Substitutions in a minibinder against a cupin domain-containing protein

The target was a cupin domain-containing protein from Bacteroidota.

Target sequence: METNNTLRTTFLKWTPGKIPGFLGKDLLNIEQATIKLVKVEPHSKYPEHIHPDKTEFAFVIEGKPEFIINQINYVSEIHDFFIFPQNLPHSIINNTDKICLLLVGGIKQ

Starting binder sequence: GKFFVIKVNLPGQSDEQRKAAKVLARLMQIFIRKVGLKSEEEKKKGAEEFKKEMKENPDFMKELIEVVKKLQ

Co-folded model of the target and the binder:
């Protein structure tokens, strides 16, 4: 079975998301899967949330963001992977004076 | 089951964009293979296996990082 898996170039611009300080750049957006870049401005927090329909990863490209996953705090290192299974509460925090860059992908569950 | 074929030959895309798409597709195929499981226990095991596979493939990790930095 093949699905539409076109890399969408129209999302290769930084666009503001729902949460201030979090900008996105869509790289792959198909029915069953997404990959995007996420830029996190200094001193920005994505509040605790869940994904009822997907499992997601975050790959740390630049910076040292903090992840709170199921109420446990993790200070990342560059090139760490974090995985957020379906329904697992998590938040993302940049408590630094520098930009953080993440590659964030997800699959529908 | 969940099986995706990602095609990267799109008209109008540069060679660099095509290379980036192939690397991102490979990353997603690895992720699907390891964590596209259905139970909570299988997802936890798959998550650890995914991280292990990425650590054990440093050339791919380097390629992924280079590609992503060019896409910013």
């Amino acid at each position: 079975m093949e699905t539409n898996n076109t890399l969408r170039t129209t999302f290769l611009k930084w666009t503001p998301g729902k949460i201030p300080g979090f900008l996105g750049k869509d790289l792959l957006n198909i029915e069953q899967a997404t990959i995007k870049l996420v830029k996190v401005e200094p001193h920005s927090k994505y509040p605790e949330h869940i994904h009822p329909d997907k499992t997601e990863f975050a790959f740390v490209i630049e910076g040292k963001p903090e992840f709170i996953i199921n109420q446990i705090n993790y200070v990342s290192e560059i090139h760490d992977f974090f995985i957020f299974p379906q329904n697992l509460p998590h938040s993302i925090i940049n408590n630094t004076d520098k930009i953080c860059l993440l590659l964030v992908g997800g699959i529908k569950q | 089951g969940k099986f995706f074929v990602i095609k990267v030959n799109l008209p109008g895309q540069s060679d660099e964009q095509r290379k980036a798409a192939k690397v991102l597709a490979r990353l997603m195929q690895i992720f699907i293979r390891k964590v596209g499981l259905k139970s909570e226990e299988e997802k936890k095991k798959g998550a650890e296996e995914f991280k292990k596979e990425m650590k054990e493939n440093p050339d791919f990790m380097k390629e992924l990082i280079e590609v992503v930095k060019k896409l910013q």

All structures and binding changes described here were predicted by computer, and none was measured.

Design 1. Q13Y and F31M were introduced into the starting binder, and predicted affinity fell sharply. Binder F31, in helix 1, had rested against target T55, F57, I83 and I107. Methionine kept F57 and I107 but traded T55 and I83 for I35 and G105, and the binder shifted. In the preceding loop, Y13 exchanged a hydrogen bond to the target L7 backbone for contacts with target T9 and F11. A flexible methionine may fill this largely hydrophobic site less well than a rigid ring, though either substitution could have contributed. The starting binder remained the current lead.

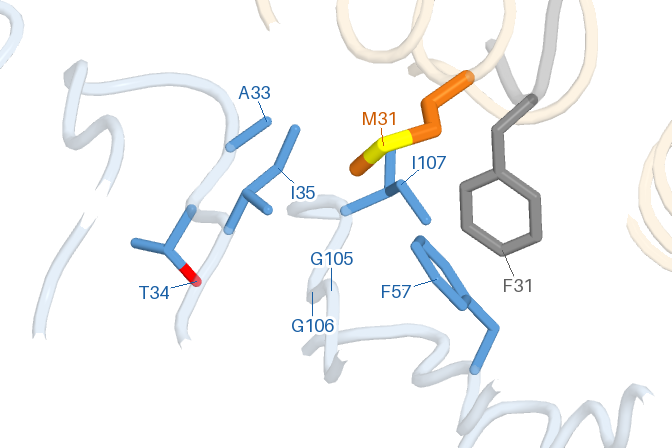
F31M near target I35, F57, G105 and I107, with the old side chain gray, the new one orange and target residues blue. Here and below, any dashes link polar atoms that lie close in one sampled model; the text goes by what most predictions agree on, which may be fewer bonds.

Design 2. The pair F31T and K43S was predicted to weaken binding greatly and was dropped. Binder T31 touched target F57 and F81 but reached none of T55, I83 or I107. In helix 2, S43 gave up the lysine's hydrogen bonds to target Q86 and Q109, instead bonding to the I83 backbone and touching P85. Both new side chains were shorter, and probably covered their sites less fully.

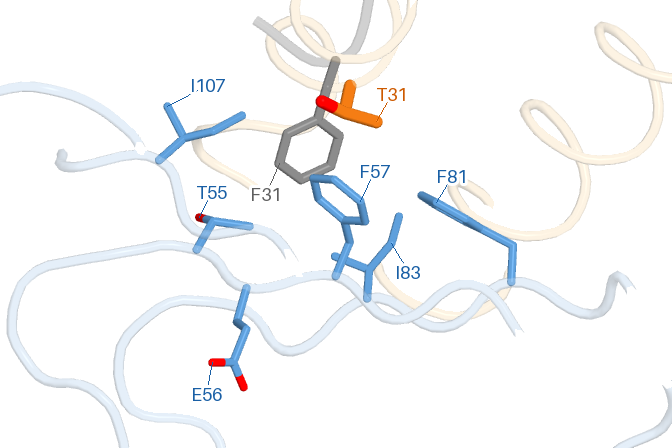
F31T with target T55, F57, F81, I83 and I107.

Design 3. Combining F3I with F31H gave a large predicted loss, so neither was kept. The binder could not be placed reliably, leaving the new contacts unknown. Binder F3 had made no consistent contact with the target, which made position 31 the likelier cause. Histidine is aromatic, but its smaller, polar ring may be a poor match for target F57 and the nearby isoleucines.

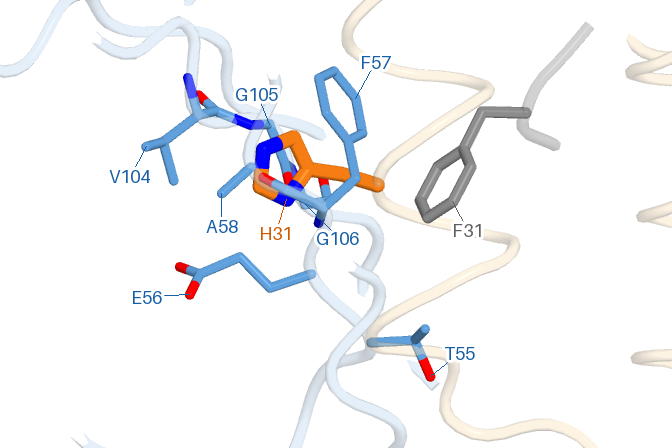
F31H laid onto the earlier design's pose, beside target T55, E56, F57 and G106.

Design 4. With I6K and L71A, predicted affinity stayed about the same, and the current lead was retained. Binder K6 lost the isoleucine's contact with target N5, and the pose moved. Near the end of helix 3, A71 still touched target L27 and made the backbone hydrogen bond to target K25. Such a bond needs no particular side chain, which may explain why the smaller residue was tolerated.

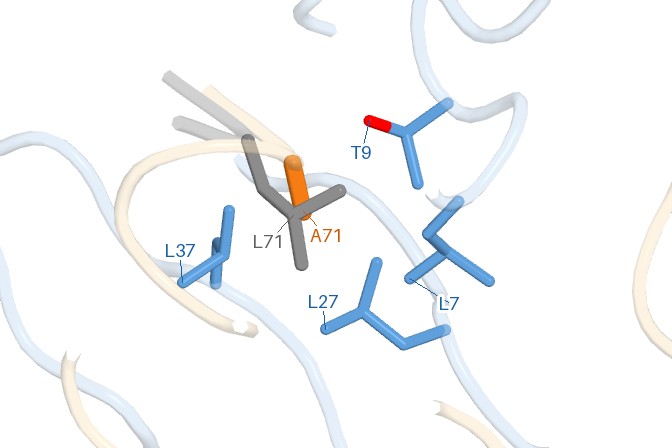
L71A with target L7, T9, L27 and L37.

Design 5. Q13E and F31N came next, and predicted affinity dropped steeply, ruling the pair out. No dependable binding arrangement emerged. Binder Q13 had hydrogen-bonded to the target L7 backbone, and glutamate lacks its side-chain donor. Asparagine at binder position 31 replaced a broad nonpolar ring with a small amide, which would plausibly be costly to bury against target F57, I83 and I107.

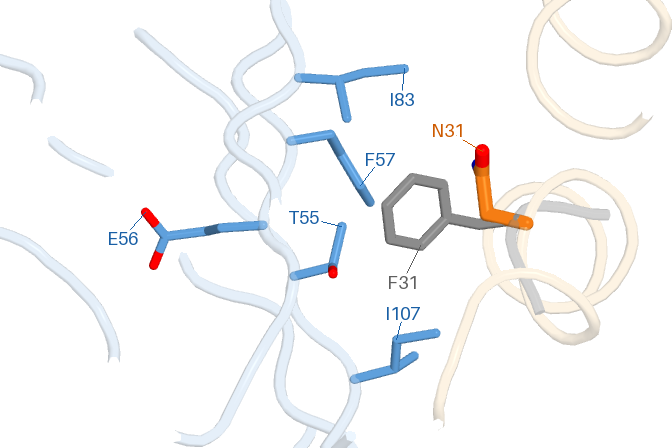
F31N laid onto the earlier design's pose, among target T55, F57, I83 and I107.

Design 6. Substituting F3Y and F4P in the binder's N-terminal loop was predicted to strengthen binding. Where F3 had found no stable partner, Y3 lay against target I107 and hydrogen-bonded to the K108 backbone. P4 kept the contact with target Q32 and exchanged T3 for N5 and I30. Elsewhere, binder F31 gained target E56 and G106, and binder F50 gained target F57. Tyrosine's added hydroxyl may have anchored the loop while proline stiffened it, but their effects were not separated. This design became the current lead.

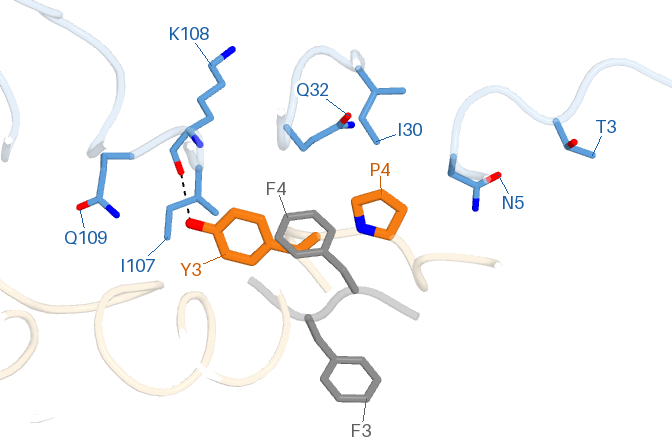
F3Y and F4P with target N5, I30, Q32, I107 and K108.

Design 7. F50I and L64S, made on the new lead, brought a large predicted loss and were discarded. In helix 2, binder F50 had covered target F57, F81 and I83, while L64 in helix 3 had touched target F59. The variant's position was too uncertain to assign contacts. Both substitutions removed nonpolar surface facing the target's aromatic residues, a likely reason for the result.

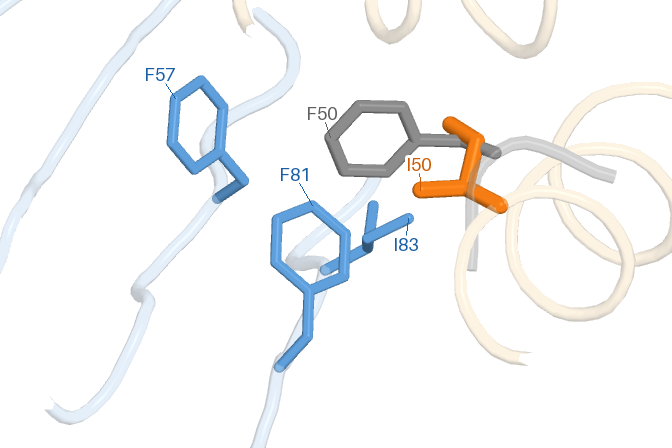
F50I with target F57, F81 and I83.

Design 8. When F31S was paired with V68A, predicted affinity fell far below that of the current lead, which stayed in place. No trustworthy pose was obtained. Serine removed the binder ring that had spanned target T55, E56, F57, G106 and I107. Alanine trimmed a helix 3 valine that had met target L37, I61 and L103. Together they probably left two hydrophobic patches underfilled.

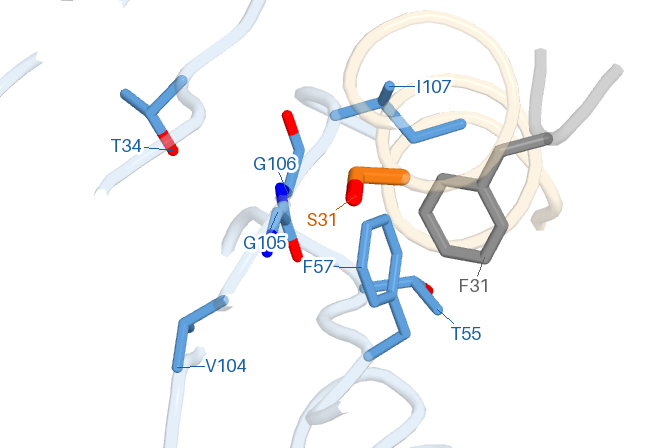
F31S laid onto the earlier design's pose, near target T55, F57, G106 and I107.

Design 9. K2R and L71I left predicted affinity essentially unchanged and were not carried forward. Binder K2 had hydrogen-bonded to the backbone of target K108 and Q109, whereas R2 only grazed target Q32. Binder I71 kept target T9 and L27 and added L37, but the backbone bonds from binder positions 71 and 72 to target K25 disappeared. Either these contacts mattered little or the changes offset one another.

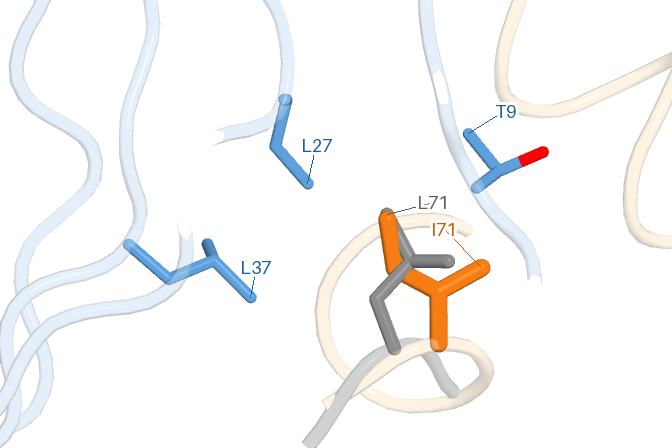
L71I with target T9, L27 and L37.

Design 10. A21R together with Q72N was predicted to weaken binding, and the current lead stood. Binder A21, in helix 1, had sat against target L7, but arginine made no lasting contact. The binder's N-terminal loop also lost contacts with target N5, L7 and I30. N72 preserved the terminal residue's backbone bond to target K25 and its contact with L101. The contacts thus pointed more toward position 21, where a long, charged side chain may not fit beside the target's leucine.

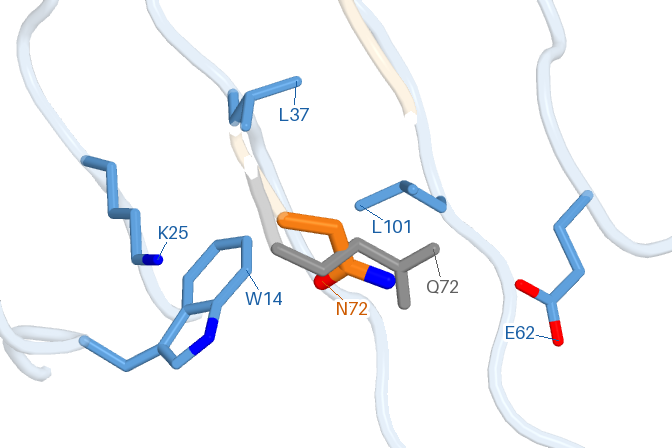
Q72N with target K25, E62 and L101.

Design 11. The substitutions K2G and L27W produced a steep fall in predicted affinity and were set aside. The complex could not be modelled with confidence. Binder L27, in helix 1, had touched target F57, and tryptophan may have been too bulky for that space. Glycine also removed the binder lysine that had lain against target Q109, and could have made the terminus floppier.

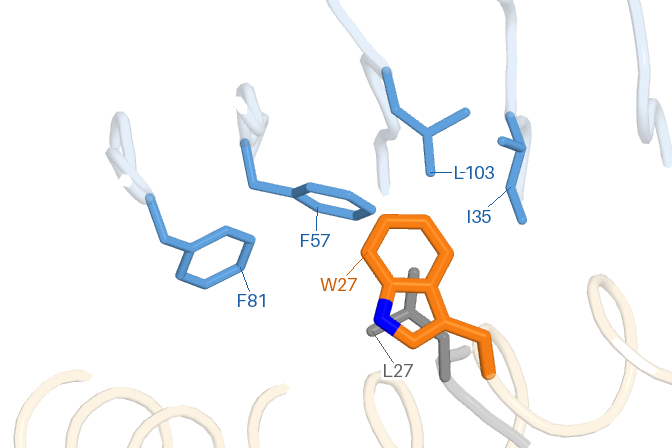
L27W with target I35, F57, F81 and L103.

Design 12. For Q17F with M61Q, the prediction was much weaker binding, so both were abandoned. Binder Q17, in helix 1, had made a backbone hydrogen bond to target T9 and touched T10. F17 lost that bond and leaned on target T9 and L12. In helix 3, binder M61 had bridged target F59 and F81, but glutamine reached only F59. A polar amide probably suited those rings less well than methionine, although the bulky F17 may have shared responsibility.

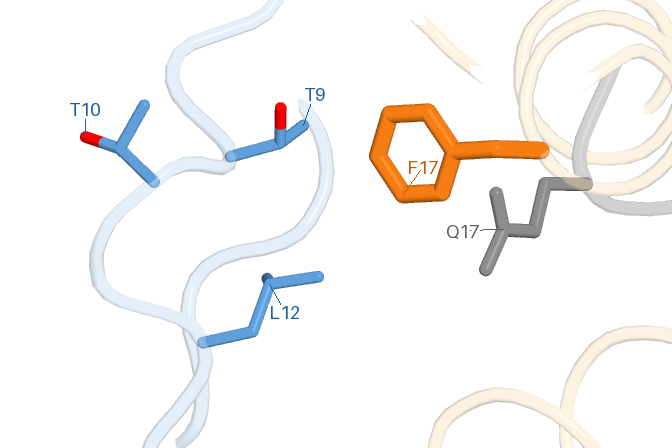
Q17F with target T9, T10 and L12.

Design 13. V35L and E40D lowered predicted affinity and were not adopted. In helix 1, binder L35 kept the backbone hydrogen bond to target Q109 but lost valine's contact with I107. In helix 2, E40 had only brushed target Q86, and the shorter aspartate made no regular contact. Though chemically conservative, leucine branches farther from the backbone than valine and may have fitted less well beside target I107.

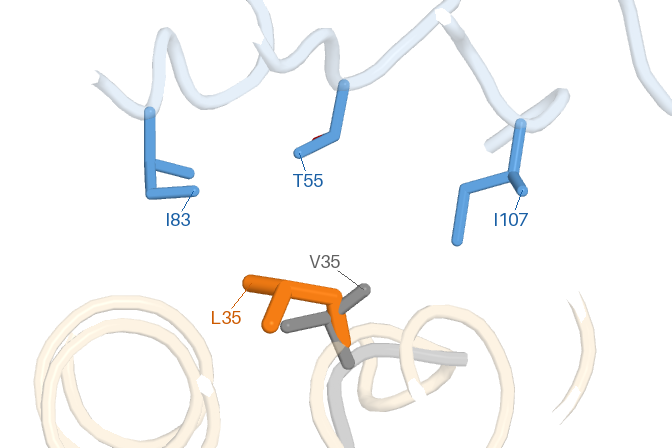
V35L with target T55, I83 and I107.

Design 14. With K34H and K43Q, predicted affinity rose. Binder position 34 had no persistent target contact before or after. Binder K43 had hydrogen-bonded to target Q86 and Q109, while Q43 bonded to T55 and to both the side chain and backbone of Q86, and nestled against P85 and Q109. Binder L27, F31 and V35 also gained target F81, I83 and T55, respectively, though binder F31 lost target G106 and binder F50 lost target F57. An amide can both donate and accept hydrogen bonds, making Q43 the more plausible source of the gain, but it was not tested alone. This design became the current lead.

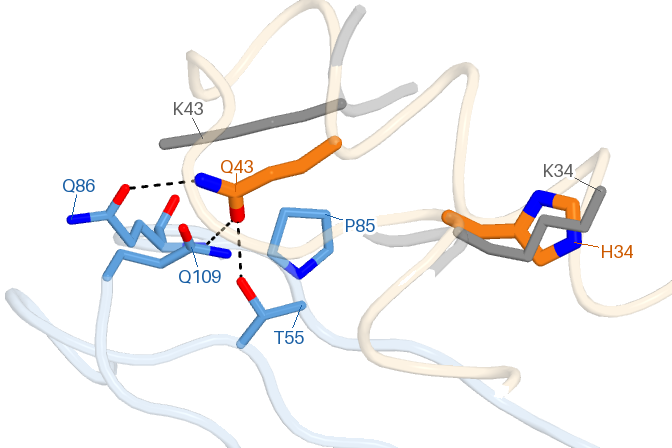
K43Q and K34H with target T55, P85, Q86 and Q109.

Design 15. Adding K51N and K69R to that lead gave a predicted loss, and neither was retained. Binder K51, in helix 2, had lain across target F81 and I83, whereas asparagine scarcely reached F81. In helix 3, R69 lost the lysine's contact with target I61. The lysines had probably served as nonpolar surfaces through their hydrocarbon stems. Binder Y3 also lost its hold on target I107 and K108.

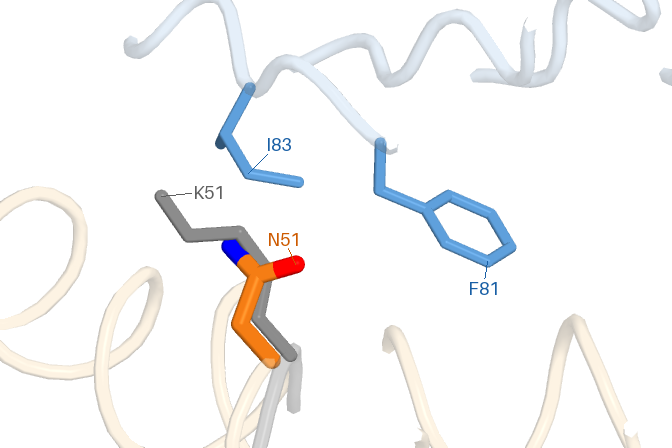
K51N with target F81 and I83.

Design 16. L71N and Q72R, at the binder's C-terminus, were predicted to weaken binding, leaving the current lead unchanged. Binder N71 lost its contact with target T9 and its backbone bond to K25, touching F11 instead. Binder R72 kept target K25 and L101 and added a salt bridge to E62. That charge pair may have been too exposed to offset a polar residue at position 71 and the contacts lost by binder I6 and K7.

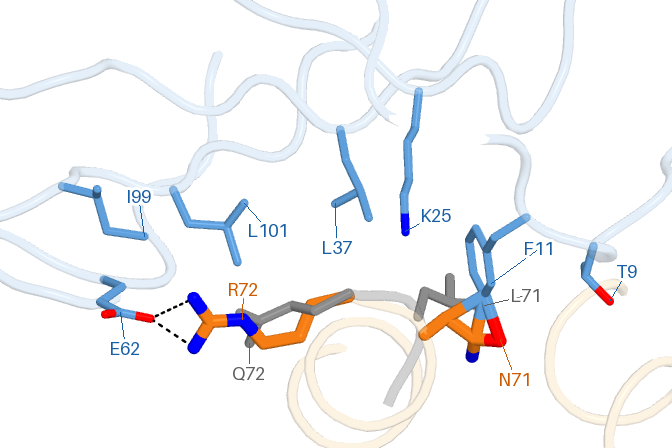
L71N and Q72R with target T9, F11, K25, E62 and L101.

Design 17. Q17I and I32A, both in helix 1, made no appreciable difference to predicted affinity and were not taken forward. Binder I17 traded the contacts with target T9 and T10 for one with L7. Binder A32 still touched target I107, and nearby binder M28 gained target G105 and G106. These new contacts may have compensated for the smaller side chain and the lost backbone bond to target T9.

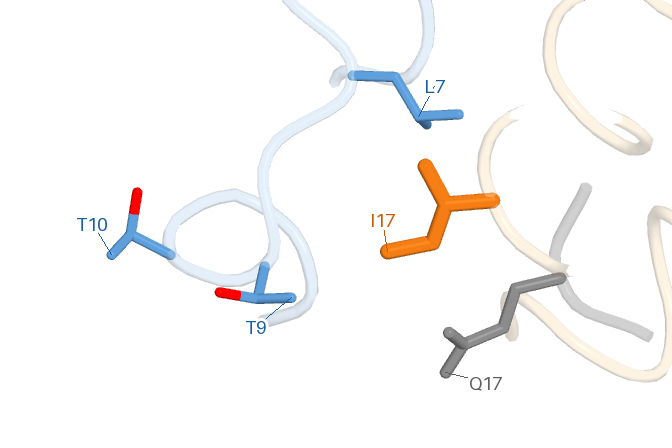
Q17I with target L7, T9 and T10.

Design 18. K7V combined with L27W cut predicted affinity drastically, and the current lead was kept. The variant had no reliable placement on the target. Binder K7 had paired its backbone with target N5 and L7 and touched T6, while binder L27 had rested on target F57 and F81. Valine can still form backbone bonds, and L27W had now accompanied a large predicted loss with two different partners, making crowding by tryptophan the likelier explanation.

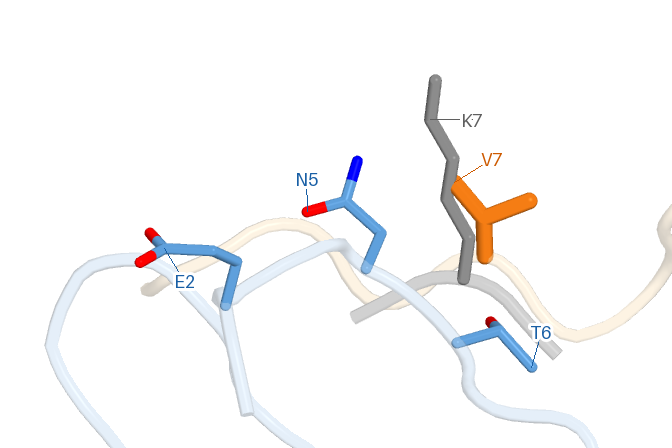
K7V with target E2, N5 and T6.

Design 14 was the best overall. It carried F3Y, F4P, K34H and K43Q, had a confidently modelled interface, and was predicted to bind far more strongly than the starting binder.

Final binder sequence: GKYPVIKVNLPGQSDEQRKAAKVLARLMQIFIRHVGLKSEEEQKKGAEEFKKEMKENPDFMKELIEVVKKLQ

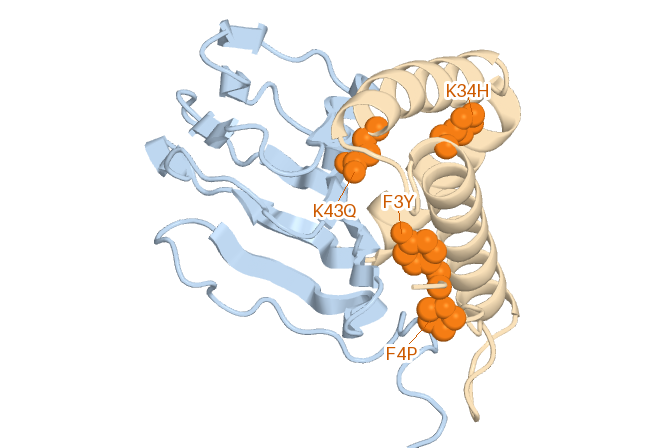
The whole final complex, with the target pale blue, the binder pale orange and the side chains that differ from the start as orange spheres.

Because substitutions came in pairs, preferences at single positions remained inferences. The predictions chiefly favored close nonpolar coverage of the target's strands around F57, F59, F81, I83 and I107. Phenylalanine appeared best at binder position 31, since every design with methionine, threonine, histidine, asparagine or serine there showed a large predicted loss. Around it, the favored binder residues were leucine at 27, alanine at 21, valine at 35, and the hydrophobic F50, M61, L64 and V68, supported by the stems of K51 and K69.

At the edges, the predictions favored hydrogen bonding suited to the local shape: binder Y3, alongside P4, reaching the target K108 backbone, and binder Q43 between target T55 and Q86. Binder position 71 tolerated nonpolar residues of different sizes, and position 32 tolerated alanine. The changes to avoid, by these predictions, were shrinking the central hydrophobic side chains or making them polar, putting tryptophan at 27 or arginine at 21, and giving up existing contacts for a peripheral salt bridge.